# Editing a minibinder against acylphosphatase

Target, an acylphosphatase from Pasteurellaceae: MTKQFFIYGRVQGVGFRYFTWKEAKKLGIKGFVRNRDDGSVEAIAQGSEEQLESFEQWLRLGPVTANVERVIVNAHKEISDEDFSVIRD

Starting design, a 91-residue minibinder: MSPEKLVEEFVNKLLNAKSPKEGKKVIEDFQVKMRKIKDPNIKSRVLDLLKKAAKEKMGLNEEQVLILLQEPAMYEKYAPIIKKHKKELNQ

Here is the predicted structure of the unmutated complex.
């Protein structure tokens, strides 16, 4: 199962990508996370339904340094990523 | 409590922690306060003040303080850096 997440709020410059990576590694999720030019964060995540439900709950809370206002969730095609990575700008 | 006083209280408690367990608890208590901040402008001000205090008083860069705020168990790793910097400021 693969999902795309768009995370809105005060989510850049607060360690969001780093902690998303740590949570994804903890859960066993594959994919990536990146900052977008509009100030949002995007994550593409592949895993079990249970892993992705846990990941979504974590993203909606975010790290203590962030303010997450909205999360948009989309279905996404399967990815070939074997790990989870942070995309640098 | 103002962002300035909130950060000052946290920094003072952290600089005076006597053990890894105490330092971890100080950060855990601060996390609760951070989660209660609903206004993003106030939270942004608190974060800016923390990043400044991290550099000036603790010898930590921005990445390190963000890690410490999210992961209180990391206090034990960073405590030697903080204590060394504190001694250097007293010279």

The site on the target spans two loops, Gly13 to Gly15 and Gly62 to Thr65. Around them lie the helix residues Tyr18, Phe19, Lys22 and Leu61 and the strand residues Arg10 and Asn67. The binder meets this surface mainly with helices 2, 3 and 4.

All structures and binding effects here are computed, not measured. Each variant edits the working design, the best binder so far, and is compared with it.

1. R35H+K38Q is far less likely to bind, by the model. Arg35, on binder helix 2, rests against target Leu61 and Val64 and hydrogen-bonds to the backbone of Gly62 and Pro63, while the binder's loop residue Lys38 only grazes target Asn67. The variant cannot be placed reliably, but histidine may lack the reach to make arginine's bonds.

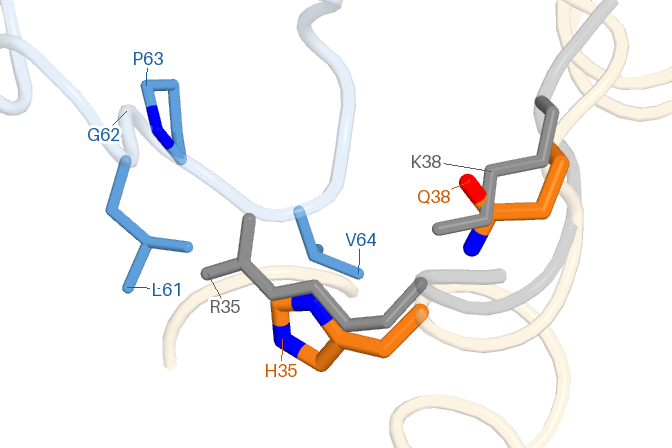
R35H+K38Q near target Leu61 to Val64, with old side chains gray, new ones orange and target residues blue. Here and below, any dashes link polar atoms that lie close in one sampled model; the discussion ignores those that don't recur across predictions.

2. With P40H+K43Y, predicted affinity is lower. On binder helix 3, His40 trades proline's contact with target Asn67 for a hydrogen bond to Glu69. Tyr43 keeps lysine's bonds to the target backbone at Val64 and Ala66 and adds packing. However, binder Leu47 and Glu71 lose their packing against target Thr65 and Lys22, respectively, suggesting that the larger rings unsettle the wider fit.

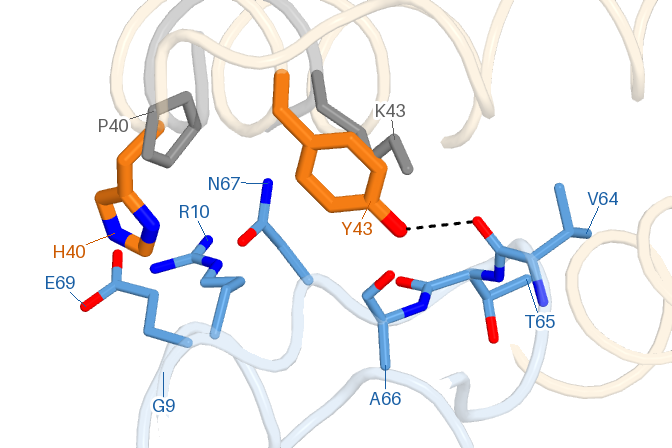
P40H+K43Y with target Val64 to Asn67 and Glu69.

3. Q31W+S44D is predicted to impair binding. Trp31 on helix 2 touches target Val64 as glutamine did, and Asp44 on helix 3 replaces serine's hydrogen bond to target Arg10 with packing and a salt bridge. Binder Met34 loses target Val64, and binder Lys43 loses target Asn67, which may outweigh the new charge pair.

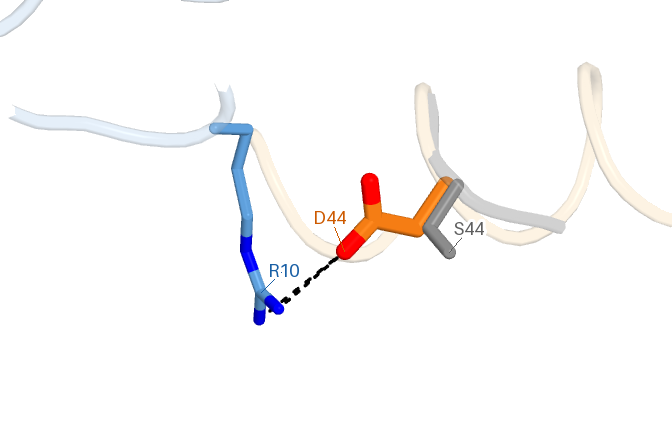
S44D beside target Arg10.

4. R35L+E71Y lowers predicted affinity. Leu35 retains only the contact with target Val64, as its side chain cannot form hydrogen bonds. Tyr71, in a binder loop, stays against target Phe19 but gives up glutamate's salt bridge to Lys22. Either polar loss could be responsible.

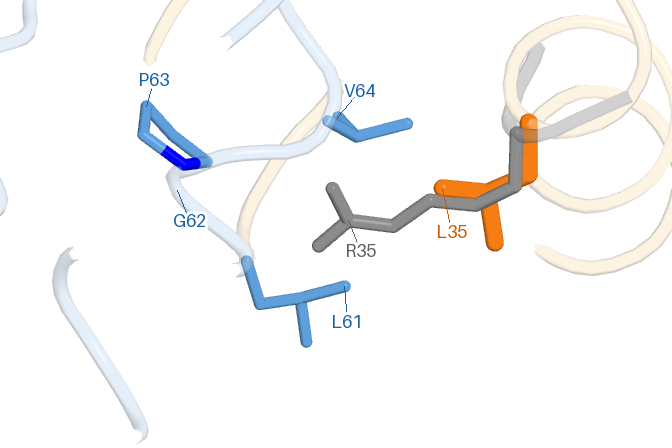
R35L with target Leu61 to Val64.

5. K51R+Q70N is predicted to improve binding and becomes the working design. Arg51 on helix 3 preserves lysine's hydrogen bond to the backbone of target Gly13. Asn70 on helix 4 keeps glutamine's packing against target Phe19 and Pro63 and its bond to the Val64 backbone, and adds a bond to Thr65. The shorter amide may fit this loop better. Elsewhere, binder Ile37 gains a backbone hydrogen bond to target Asn67, while binder Ile67 slips off target Tyr18.

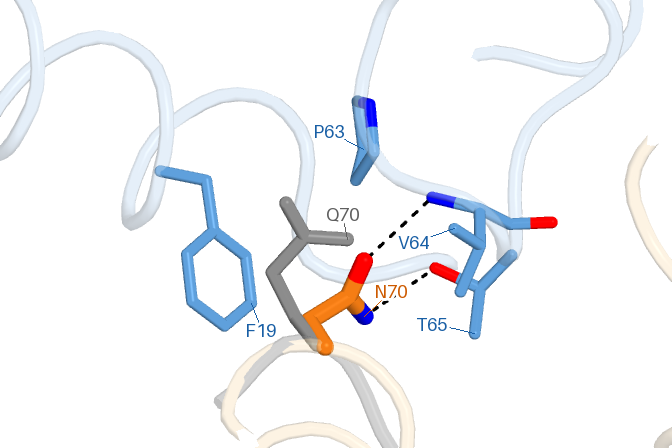
Q70N with target Phe19 and Pro63 to Thr65.

6. Predicted affinity is far lower for R35F+N70Y. No dependable bound structure emerges, so the new contacts are unknown. Both edits put aromatic rings where polar side chains hydrogen-bonded to the target between Leu61 and Thr65, plausibly removing two anchors at once.

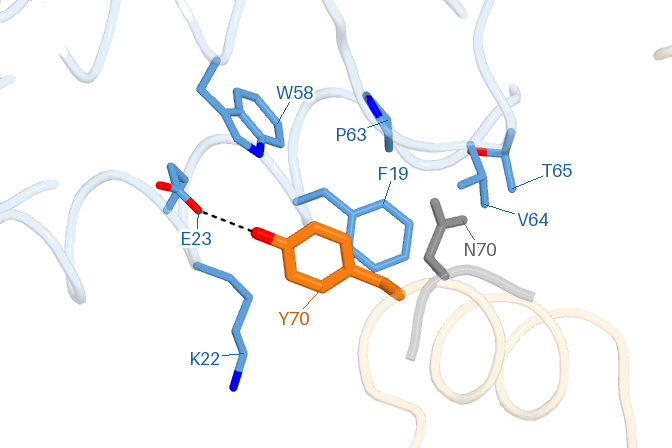
N70Y with target Phe19, Trp58 and Pro63 to Thr65.

7. P40G+K43G is more likely to bind, by the model, and both edits are carried forward. The glycines only brush target Arg10 and Asn67, giving up the packing against Asn67 and lysine's bonds to the target backbone. Binder Ser44 also loses its bond to target Arg10, while binder Leu47 gains target Val14. The contacts do not readily explain the gain, though smaller residues might let helix 3 settle differently.

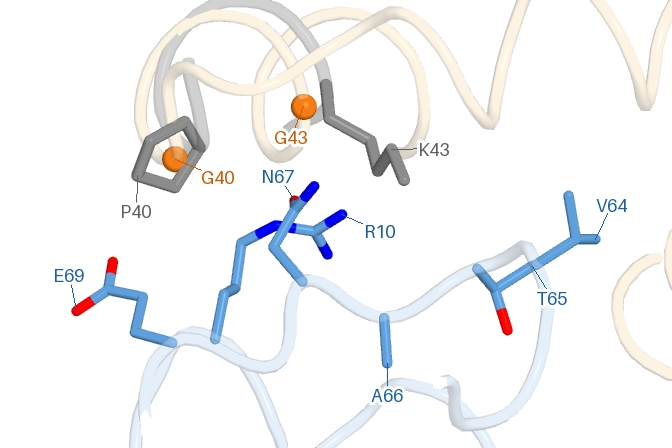
P40G+K43G with target Arg10 and Val64 to Asn67.

8. R35Y+E71Y is predicted to impair binding severely. Tyr35 lies against target Leu61, Pro63 and Val64 and bonds to the backbone of Gly62 and Val64, where arginine bonded to Gly62 and Pro63. Tyr71 again forfeits the salt bridge to target Lys22. That loss may matter, or the ring may be a poor substitute for arginine despite its contacts.

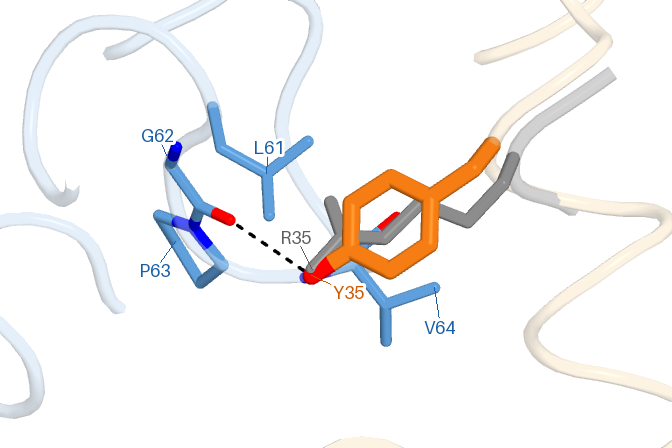
R35Y with target Leu61 to Val64.

9. By the model, M34F+N70Y is much less likely to bind. Met34 on binder helix 2 had fitted against target Val64 and Thr65, the same residues that binder Asn70 hydrogen-bonds to. As with the earlier Tyr70 variant, the binder's placement is uncertain, which hints that there is too little room for a ring at position 70.

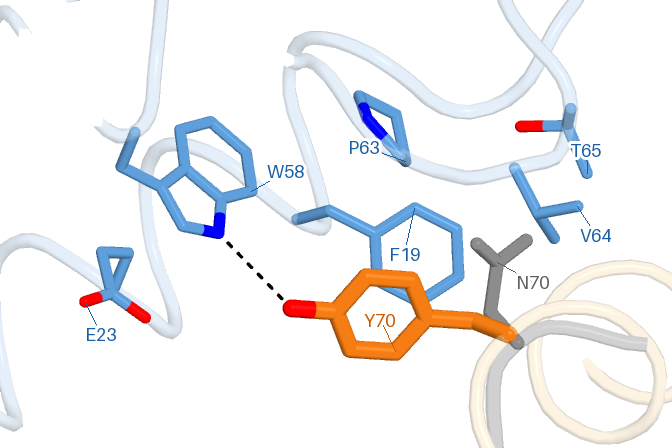
N70Y with target Phe19, Glu23, Trp58 and Pro63 to Thr65.

10. R35Y+I37T has much lower predicted affinity. Tyr35 bonds to the backbone of target Val64 instead of Gly62 and Pro63, and Thr37, in a binder loop, loses the backbone bond to target Asn67. Binder Gln31, Met34 and Leu47 each shed some packing too. Binder Glu71 is unchanged, so a Tyr35 variant can fare badly without the edit at 71.

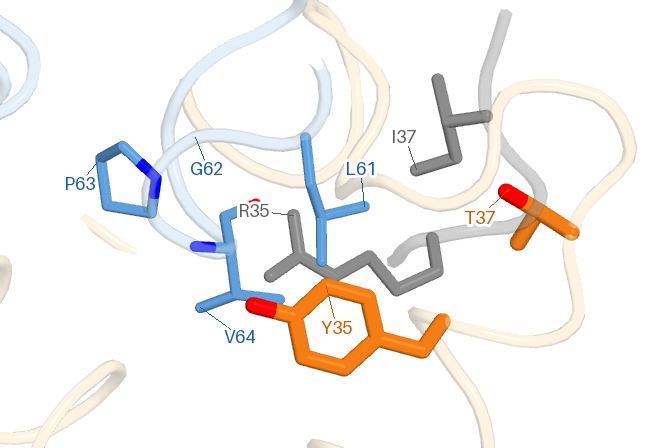
R35Y+I37T with target Leu61 to Val64.

11. For Q31R+N70Q, predicted affinity is far lower. Arg31 meets target Val64 as glutamine did. Restoring Gln70 removes the hydrogen bond to target Thr65, and the bond from binder Ile37 to target Asn67 goes too. This reverses the contact gains of variant 5 and supports a preference for asparagine, although Arg31 may share the blame.

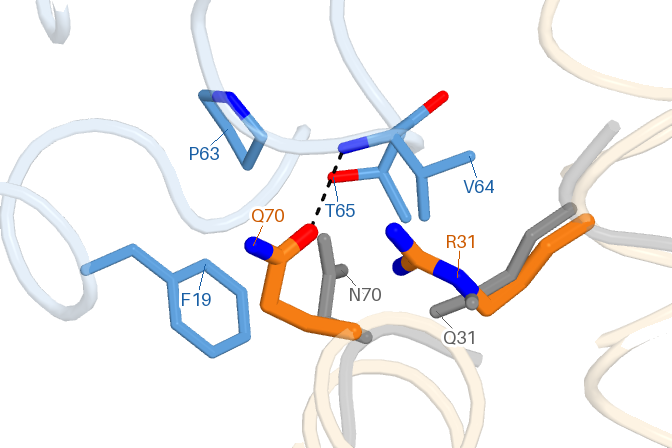
Q31R+N70Q with target Phe19 and Pro63 to Thr65.

12. I27T+L66F is less likely to bind, by the model. Position 27 on helix 2 has no lasting target contact with either side chain, and Phe66 on helix 4 touches target Val14 and Thr65 as leucine did. Apart from binder Met34 losing target Thr65, the contacts offer little explanation. Threonine may weaken the binder's own helix.

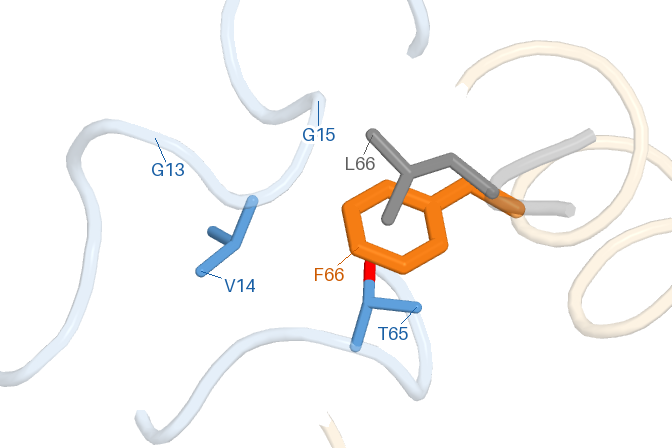
L66F with target Gly13 to Gly15 and Thr65.

13. I37L+I67P is predicted to impair binding greatly. Leu37 keeps the backbone bond to target Asn67, and binder position 67 stays at the fringe of the site, near target Phe19. The contacts do not account for the drop. A likely cause is proline distorting helix 4, since it lacks the backbone NH that a helix uses for hydrogen bonding.

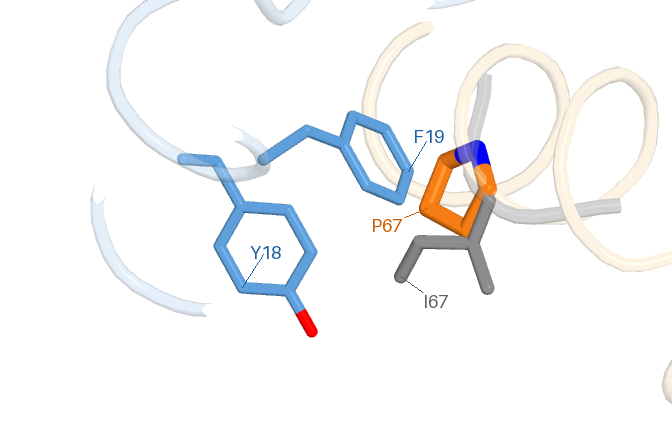
I67P beside target Tyr18 and Phe19.

14. With I37Q+N70G, the model finds binding far less likely. Gly70 has no side chain to bond to target Val64 and Thr65 and scarcely reaches Phe19. Gln37 loses the bond to target Asn67, and binder Leu66 comes away from target Val14 and Thr65. Emptying position 70 may loosen helix 4's hold on both loops.

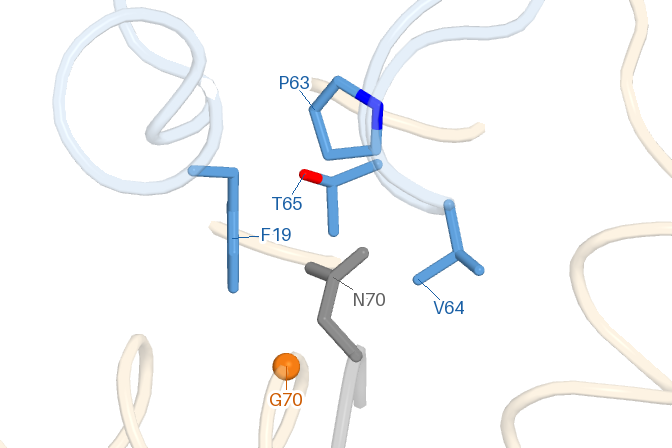
N70G with target Phe19 and Pro63 to Thr65.

15. L47W+E71R sharply lowers predicted affinity. Trp47 on helix 3 gives up target Val14 and bonds to the Gly13 backbone, while binder Arg51 loses its own bond there. Arg71 places a positive charge beside target Lys22, probably turning attraction into repulsion. Binder Asn70 also loses its bond to target Thr65.

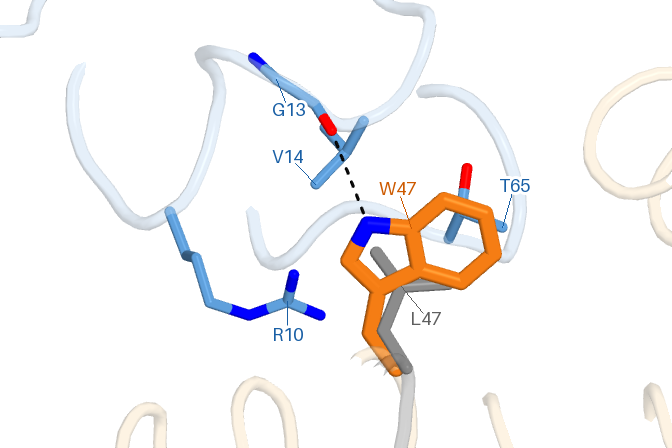
L47W with target Arg10, Gly13, Val14 and Thr65.

16. Predicted affinity is higher for S44E+L66I, which becomes the working design. Glu44 lies against target Arg10, which serine was hardly reaching. Ile66 keeps leucine's contact with target Val14 but not with Thr65. A longer, negative side chain may suit the positive Arg10, although no salt bridge appears and either edit could supply the gain.

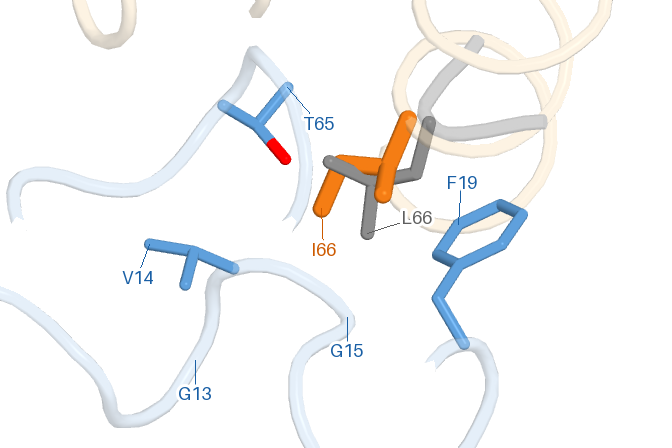
L66I with target Gly13 to Gly15, Phe19 and Thr65.

17. M34V+R35Y is predicted to impair binding strongly. The shorter Val34 reaches target Val64 but no longer Thr65, which binder Ile66 now touches. Tyr35 again packs along the target loop, exchanging arginine's backbone bond to Pro63 for one to Val64. This fits a preference for arginine, though valine's poor suitability for helices may contribute.

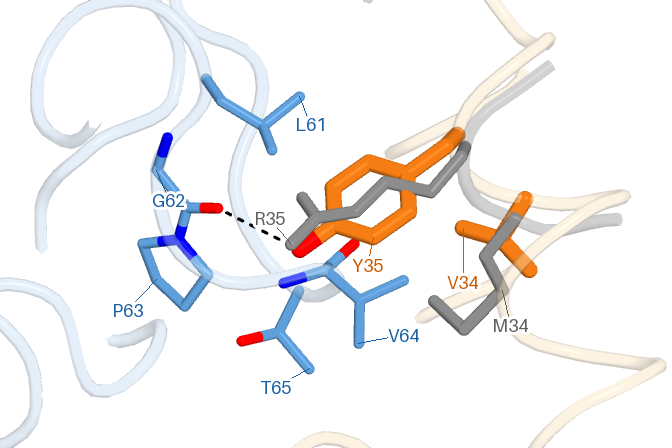
M34V+R35Y with target Leu61 to Thr65.

The best design overall is variant 16, which carries P40G+K43G+S44E+K51R+L66I+Q70N. Its predicted affinity is far higher than the starting design's, and its interface is modelled with confidence.

Final design: MSPEKLVEEFVNKLLNAKSPKEGKKVIEDFQVKMRKIKDGNIGERVLDLLRKAAKEKMGLNEEQVIILLNEPAMYEKYAPIIKKHKKELNQ

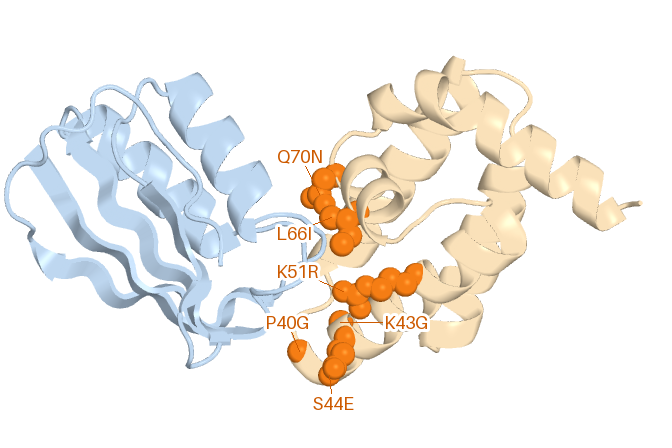
The final complex, with the target pale blue, the binder pale orange and side chains that differ from the start as orange spheres.

The predictions favor a binder that hydrogen-bonds to the target's Gly62 to Thr65 loop and surrounds it with moderately sized side chains. Because the edits came in pairs, each single-position preference is an inference. The clearest are a long hydrogen-bond donor, Arg35, for the backbone of target Gly62 and Pro63, and a short amide, Asn70, for target Val64 and Thr65.

Binder Met34, Leu47, Ile66 and Leu69 supply nonpolar packing across target Val14, Val64 and Thr65, helped by binder Gln31. The binder's Arg51 and Ile37 backbone add hydrogen bonds to target Gly13 and Asn67, respectively. Glutamates at 44 and 71 complement target Arg10 and Lys22, while positions 40 and 43 can be as small as glycine.

The predictions argue against replacing Arg35 or Asn70, removing or reversing the charge at 71, and putting proline in helix 4. They also disfavor added bulk, as every variant that introduces an aromatic ring has lower predicted affinity, even when it makes new contacts.